The starting design was an 82-residue helical minibinder, modelled with its second, third and fourth helices against the ribonuclease P protein component from Candidatus Wolfebacteria. All structures and binding effects here were model predictions, and experiments might show otherwise.

Target sequence: MLAKKFRLPIYKWQQEKKTTIARRSSFFIVKFRTNNLEFSRFGIIISAKVSKKAVARNKIKRTIFNFIRLKKLHLNSSRDILIIVLPLANQLTKKEIQEQLKQQLTVEI

Starting design: MFSKKQLKEIKEFMEEFPEVQAFYKNLGPEGEMIKNDFIEALGKAKSREEAEEAFLEFAALGVPDEKKRKKMFKEFAKKFLN

The binder's Phe23, Leu27, Ile34 and Leu61 gathered around target Ile45, part of a hydrophobic surface that included Ile10 and Ile84. Binder Pro64 rested on target Tyr11, and Met33 on target Leu86. Around these contacts, the binder's acidic residues formed salt bridges with the target's basic ones: Glu30 with Arg24 and Lys31, Asp37 and Glu40 with Lys49, and Glu57 with Arg57. This design began as the template, meaning the best design so far, from which each trial was built and against which it was judged.

## Trial 1: positions 38, 62 and 64

Following p.Phe38Ser, p.Gly62Tyr and p.Pro64Ile, predicted affinity fell far below the template's. Binder Phe38 had lain against target Ala48, while Pro64 and, marginally, Gly62 met target Tyr11. The variant could not be placed reliably, so its contacts were unknown. Larger side chains beside Tyr11 may have crowded it.

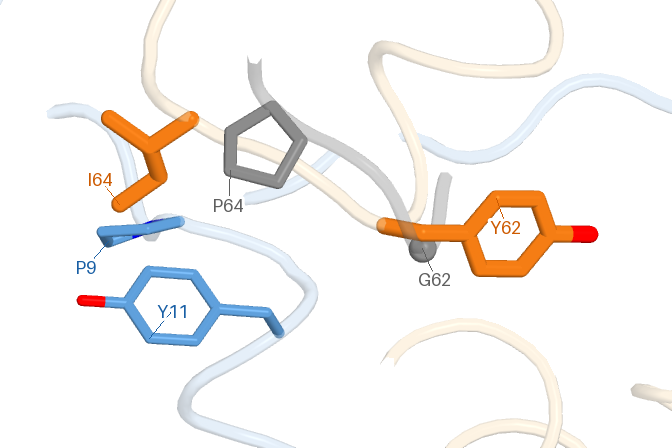
Mutations p.Pro64Ile and p.Gly62Tyr near target Pro9 and Tyr11, with old side chains gray, new ones orange and target residues blue. Dashes in these pictures mark polar contacts in a single prediction; the text follows the consensus of the predictions, so the two can differ.

## Trial 2: positions 27 and 29

With p.Leu27Trp and p.Pro29Tyr applied, binding was predicted to be greatly reduced. Binder Leu27 had covered target Ile45 and Ile84 and hydrogen-bonded through its backbone to Lys31; Pro29 had only brushed target Arg24 and Lys31. No dependable arrangement emerged. Tryptophan's bulk, or the loss of proline's backbone constraint, could have disturbed the fit.

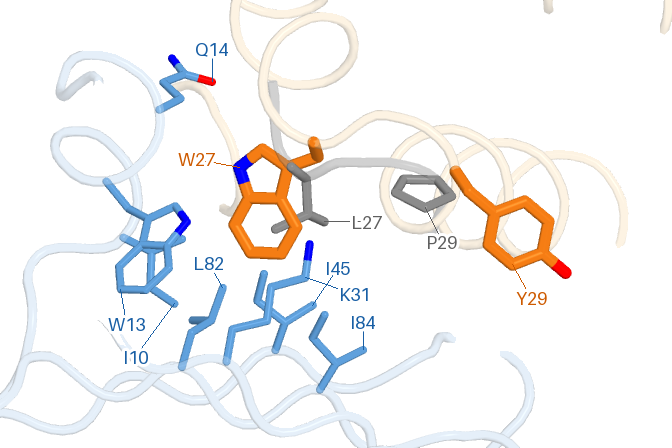
Mutations p.Leu27Trp and p.Pro29Tyr, with target residues including Trp13, Lys31, Ile45 and Ile84.

## Trial 3: positions 30 and 62

In the variant carrying p.Glu30Asp and p.Gly62Ile, modelled recognition of the target was better. Binder Asp30, a methylene shorter than glutamate, kept the salt bridges to target Arg24 and Lys31, stayed on Ile29 and exchanged packing against Ile84 for Lys31. Binder Ile62 only grazed target Tyr11 and Gln14, but its neighbour Leu61 gained a backbone-to-backbone hydrogen bond with Tyr11. That bond or the less flexible acid may have outweighed some lost packing by binder Phe23, Leu27 and Phe38. This variant became the template.

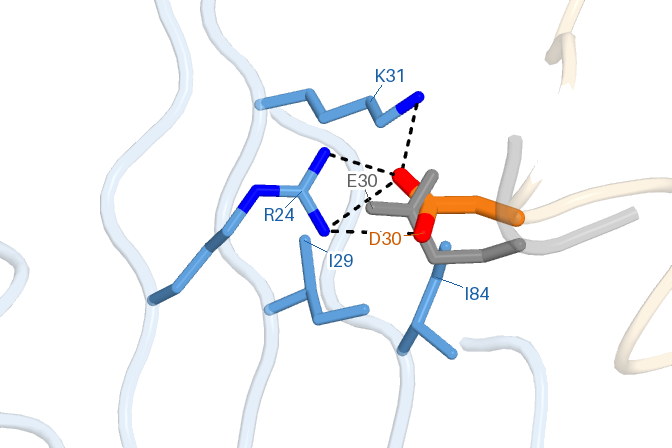
Mutation p.Glu30Asp among target Arg24, Ile29, Lys31 and Ile84.

## Trial 4: positions 23, 37 and 61

With p.Phe23Glu, p.Asp37Lys and p.Leu61Gly, the binder was predicted to grip far worse, and its placement became uncertain. Binder Phe23 and Leu61 had both covered target Ile45, while Asp37 had bonded to target Ser47 and Lys49. Each mutation was plausibly harmful: glutamate brought charge to a greasy surface, glycine removed a side chain, and lysine would face another positive charge.

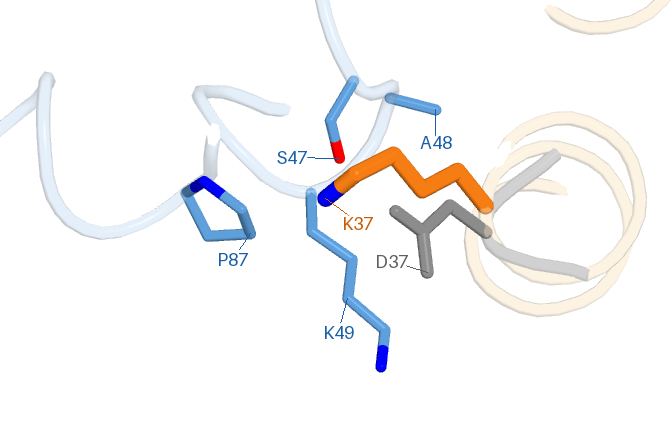
Mutation p.Asp37Lys, laid onto the earlier design's pose, with target Ser47, Ala48, Lys49 and Pro87.

## Trial 5: positions 27, 34 and 57

The variant with p.Leu27Ala, p.Ile34Tyr and p.Glu57Ser was computed to bind much less strongly than the template. Binder Ile34 had nestled among target Ile45, Ser47 and Ile84, Glu57 had paired with target Arg57, and the Leu27 backbone had bonded to target Lys31. Without a trustworthy new complex, crowding by tyrosine, reduced hydrophobic bulk at position 27 and a lost salt bridge were all possible causes.

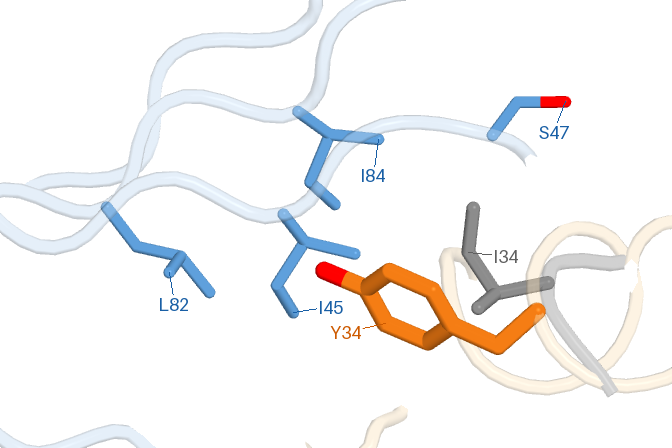
Mutation p.Ile34Tyr, laid onto the earlier design's pose, with target Ile45, Ser47, Leu82 and Ile84.

## Trial 6: positions 25, 30 and 62

Following p.Lys25Arg, p.Asp30Glu and p.Ile62Gly, predicted affinity decreased. Binder Lys25 had sat near the like charge of target Lys17, whereas arginine made no lasting contact. The other mutations reversed trial 3. Binder Glu30 still bridged to target Arg24 and Lys31, but Leu61 lost its backbone bond to target Tyr11, supporting the inference that this bond helped. The template kept Asp30 and Ile62.

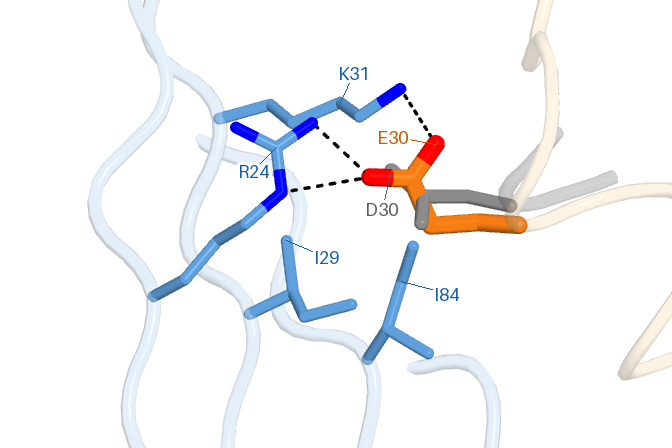
Mutation p.Asp30Glu among target Arg24, Ile29, Lys31 and Ile84.

## Trial 7: positions 26, 33 and 38

With p.Asn26Ser, p.Met33Ile and p.Phe38Ile applied, modelled binding was reduced. Binder position 26 exchanged a hydrogen bond to the backbone of target Gln14 for one from its own backbone to Trp13. Ile33 scarcely reached target Leu86, where methionine had packed, and Ile38 lost a faint contact with target Ala48. Binder Ile34 also left target Ser47 and Ile84. The thinner packing perhaps cost more than binder Asp37 gained from a new bond to the Ala48 backbone.

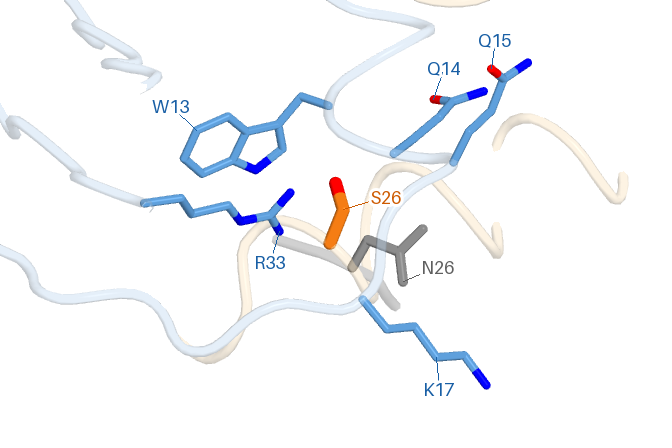
Mutation p.Asn26Ser, with target residues including Trp13, Gln14 and Arg33.

## Trial 8: positions 34 and 64

In the variant carrying p.Ile34Tyr and p.Pro64Leu, predicted recognition was far poorer, with no reliable binding geometry. Tyrosine may again have been too large for the place binder Ile34 held among target Ile45, Ser47 and Ile84. However, replacing Pro64 could also have loosened the binder loop resting on target Tyr11.

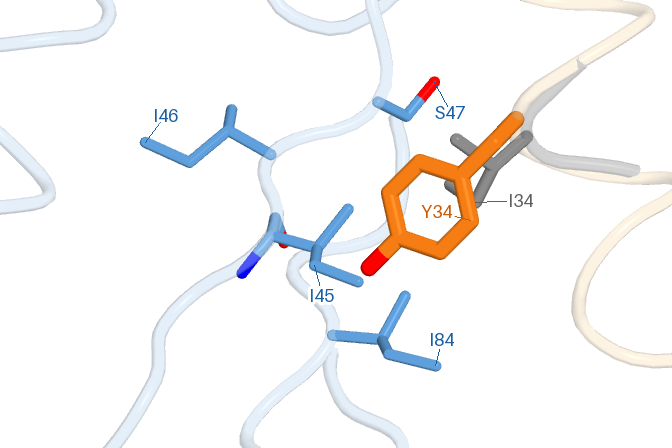
Mutation p.Ile34Tyr, laid onto the earlier design's pose, with target Ile45, Ile46, Ser47 and Ile84.

## Trial 9: positions 26, 30 and 33

With p.Asn26Glu, p.Asp30Glu and p.Met33Leu, the binder's computed grip was much worse. Binder Asn26 had bonded to the target's Gln14 backbone, Asp30 had paired with target Arg24 and Lys31, and Met33 had covered target Leu86. The new contacts could not be established. Since Glu30 had allowed a defined complex before, suspicion fell more on the other mutations or the combination.

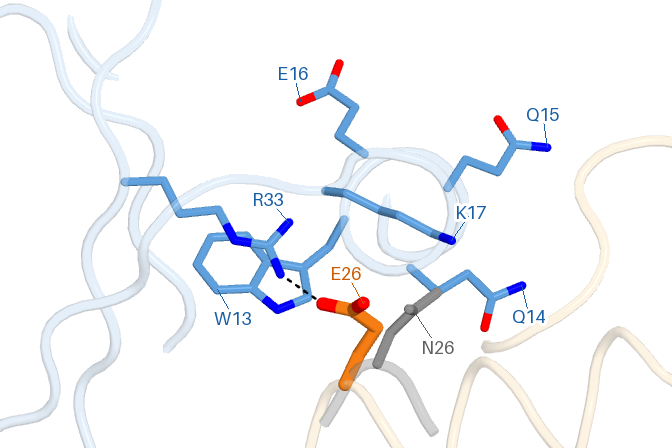
Mutation p.Asn26Glu, with target residues including Gln14, Glu16, Lys17 and Arg33.

## Trial 10: positions 16, 26 and 40

The variant with p.Glu16Asn, p.Asn26Ser and p.Glu40Trp was predicted to bind more strongly than the template. Binder position 40 gave up its salt bridge to target Lys49, and the tryptophan instead lay against Ala48 and Lys49; a broad ring can cover both a methyl group and lysine's hydrocarbon stem. Binder Ser26 and Asp37 gained the same hydrogen bonds as in trial 7, Ile34 lost its packing, and position 16 had no stable contact before or after. As Ser26 had also appeared in a poorer variant, Trp40 was a plausible, unproven contributor. All three mutations were carried forward.

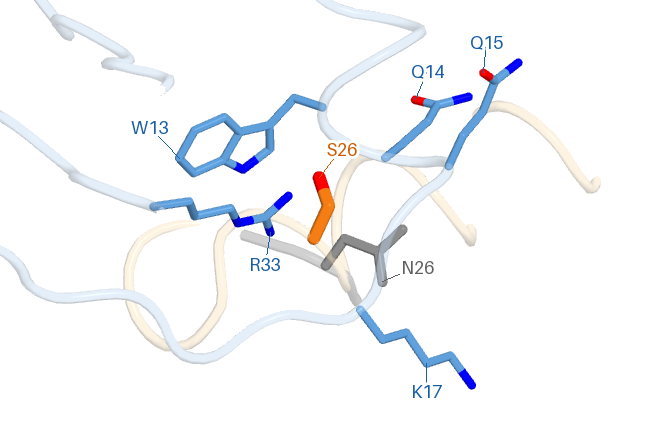
Mutation p.Asn26Ser near target Trp13, Gln14, Gln15, Lys17 and Arg33.

## Trial 11: positions 19, 30 and 62

Following p.Glu19Asp, p.Asp30Ser and p.Ile62Leu, computed affinity dropped sharply. Binder positions 19 and 62 only skimmed the target before and after, but neutral Ser30 lost the salt bridges to target Arg24 and Lys31. This seemed the likeliest cause, and renewed packing of binder Ile34 and Leu61 against target Ile45 did not compensate.

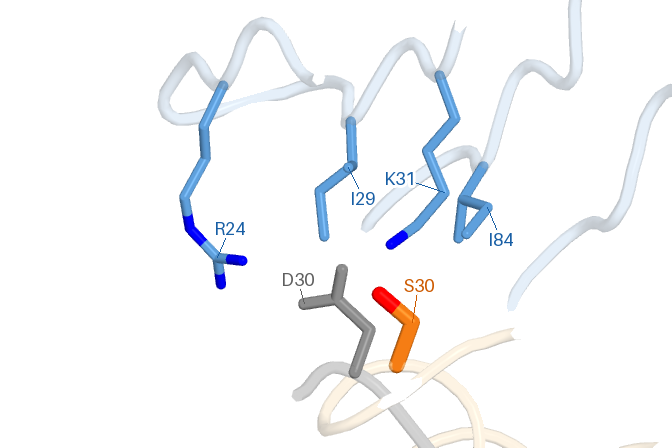
Mutation p.Asp30Ser among target Arg24, Ile29, Lys31 and Ile84.

## Trial 12: positions 12 and 35

With p.Glu12Asn and p.Lys35Leu applied, predicted binding was enhanced. Neither position engaged the target steadily in either design, so their contacts did not explain the gain. Elsewhere, binder Ile34 returned to target Ile45 and Ser47, and Leu27 settled against target Lys31, while Ser26 and Asp37 lost the hydrogen bonds acquired in trial 10. Leucine, which favours helices, may have adjusted how neighbouring Ile34 was presented. This variant became the template.

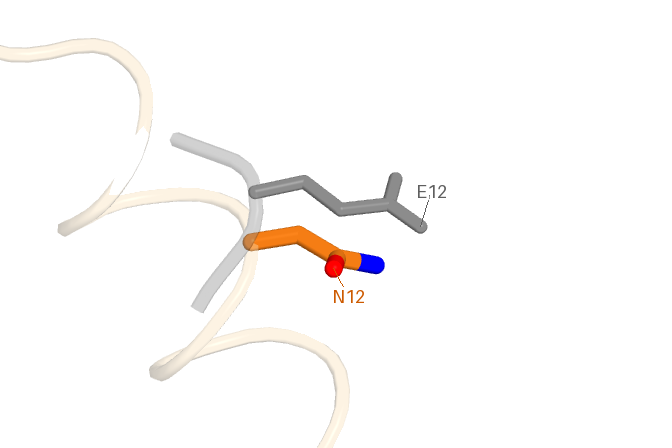
Mutation p.Glu12Asn, with no target residue close enough to be drawn.

## Trial 13: positions 23 and 27

In the variant carrying p.Phe23Tyr and p.Leu27Val, modelled recognition was much poorer, and no convincing placement was found. Binder Phe23 had lain against target Ile10 and Ile45, and Leu27 against target Lys31. Although both mutations were chemically conservative, tyrosine's hydroxyl may have lacked a partner among the isoleucines, and the shorter, beta-branched valine may have suited the helix less well.

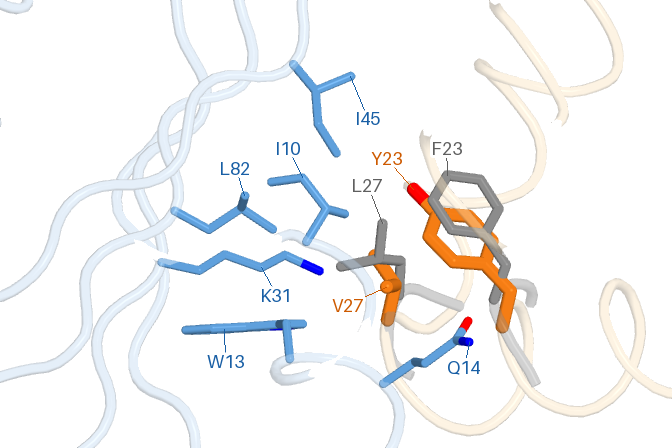
Mutations p.Leu27Val and p.Phe23Tyr, with target residues including Ile10, Lys31 and Ile45.

## Trial 14: positions 37 and 38

With p.Asp37Arg and p.Phe38Leu, the binder was expected to grip far worse, and its position on the target was unresolved. Binder Phe38 had made only glancing contact with target Ala48, whereas Asp37 had hydrogen-bonded to target Ser47 and paired with Lys49. As in trial 4, reversing that charge probably replaced attraction with repulsion.

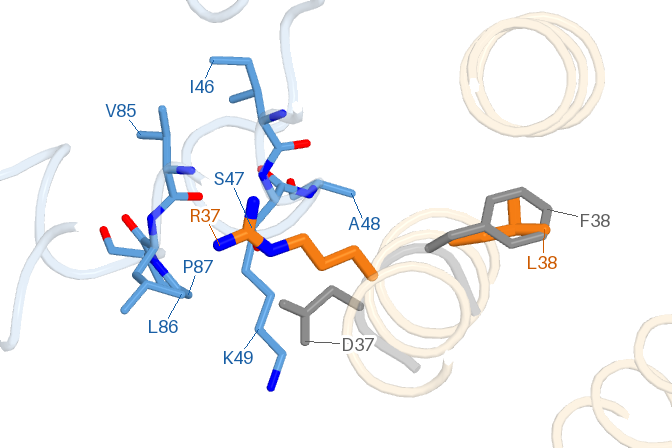
Mutations p.Asp37Arg and p.Phe38Leu, laid onto the earlier design's pose, with target residues including Ser47, Ala48 and Lys49.

## Trial 15: positions 27 and 62

The variant with p.Leu27Phe and p.Ile62Val was predicted to bind far less strongly than the template. Where binder Leu27 had met target Lys31, phenylalanine reached Ile10, Trp13, Ile45 and Leu82. Yet binder Phe23 lost target Ile10 and Ile45, Asp30 left target Ile29, and Val62 only brushed target Gln14, where isoleucine had packed. The new ring apparently won its contacts at its neighbours' expense.

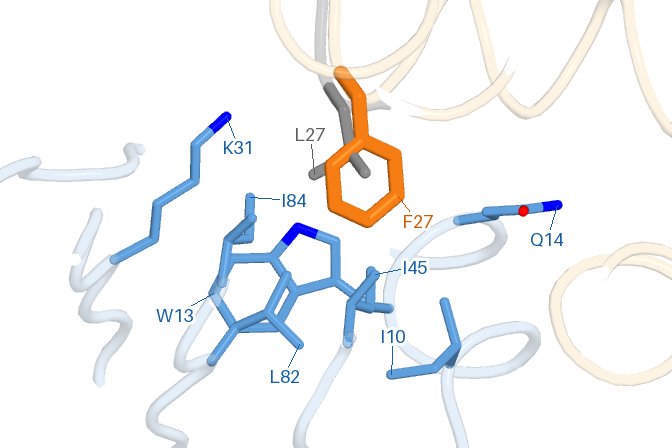
Mutation p.Leu27Phe, with target residues including Ile10, Trp13, Ile45 and Leu82.

## Trial 16: positions 26, 27 and 44

Following p.Ser26Glu, p.Leu27Trp and p.Lys44Glu, modelled affinity decreased greatly. Binder Glu26 stayed on target Gln14 and added a salt bridge to Arg33, while the previously unengaged position 44 paired with target Lys52. Trp27 spread from target Lys31 across Trp13, Ile45, Leu82 and Ile84 and hydrogen-bonded to Gln14. However, binder Phe23, Asp30 and Ile34 lost packing against target Ile45, Ile29 and Ser47, respectively. Bulk at position 27 may again have disrupted the fit despite the added contacts.

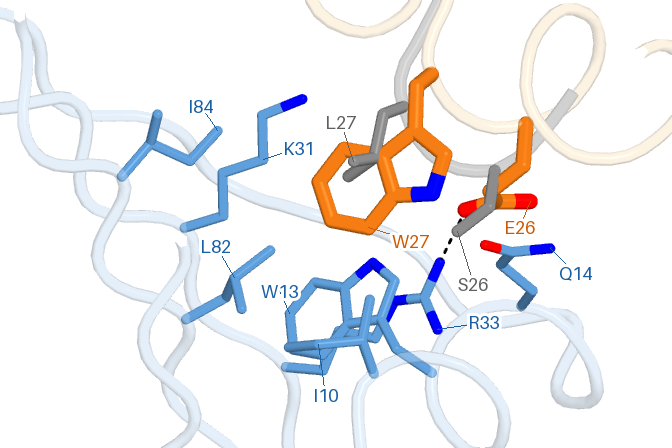
Mutations p.Leu27Trp and p.Ser26Glu, with target residues including Trp13, Gln14, Lys31 and Arg33.

## Trial 17: positions 30 and 64

With p.Asp30Trp and p.Pro64Tyr applied, computed binding was severely reduced, leaving no credible complex to inspect. Tryptophan could not reproduce the salt bridges from binder Asp30 to target Arg24 and Lys31, and tyrosine may have reshaped the loop where Pro64 had met target Tyr11.

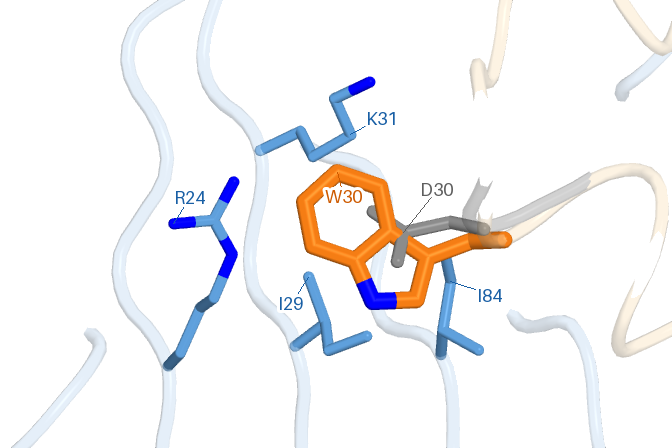
Mutation p.Asp30Trp among target Arg24, Ile29, Lys31 and Ile84.

## What the predictions favoured

The best design came from trial 12 and was predicted to bind far better than the start, with a confidently modelled interface. It carried p.Glu12Asn, p.Glu16Asn, p.Asn26Ser, p.Glu30Asp, p.Lys35Leu, p.Glu40Trp and p.Gly62Ile.

Final design: MFSKKQLKEIKNFMENFPEVQAFYKSLGPDGEMILNDFIWALGKAKSREEAEEAFLEFAALIVPDEKKRKKMFKEFAKKFLN

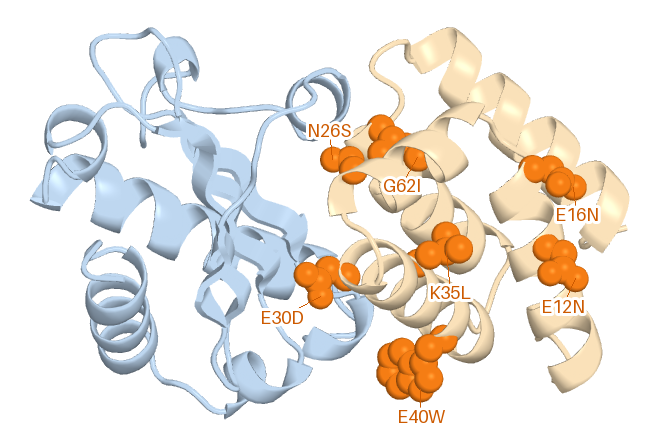
The final complex, with the target pale blue, the binder pale orange and side chains that differ from the start as orange spheres.

Because mutations always came in groups, preferences at single positions remained inferences. The predictions favoured a closely fitted hydrophobic centre, with binder Phe23 on target Ile10 and Ile45, Ile34 on target Ile45 and Ile84, Met33 on target Leu86, and a medium-sized leucine at position 27. Around it they favoured acids facing the target's bases: Asp30 for Arg24 and Lys31, Asp37 for Lys49 and nearby Ser47, and Glu57 for Arg57. At the edges, binder Trp40 lay on target Lys49, Ser26 and Ile62 met target Gln14, and Pro64 and the Leu61 backbone held target Tyr11.

The predictions argued against removing the charge at binder position 30, reversing it at 37, adding polarity at 23, placing tyrosine at 34, or replacing Phe38 or Pro64. They also disfavoured variants with smaller or aromatic residues at 27, even when a larger ring touched more of the target.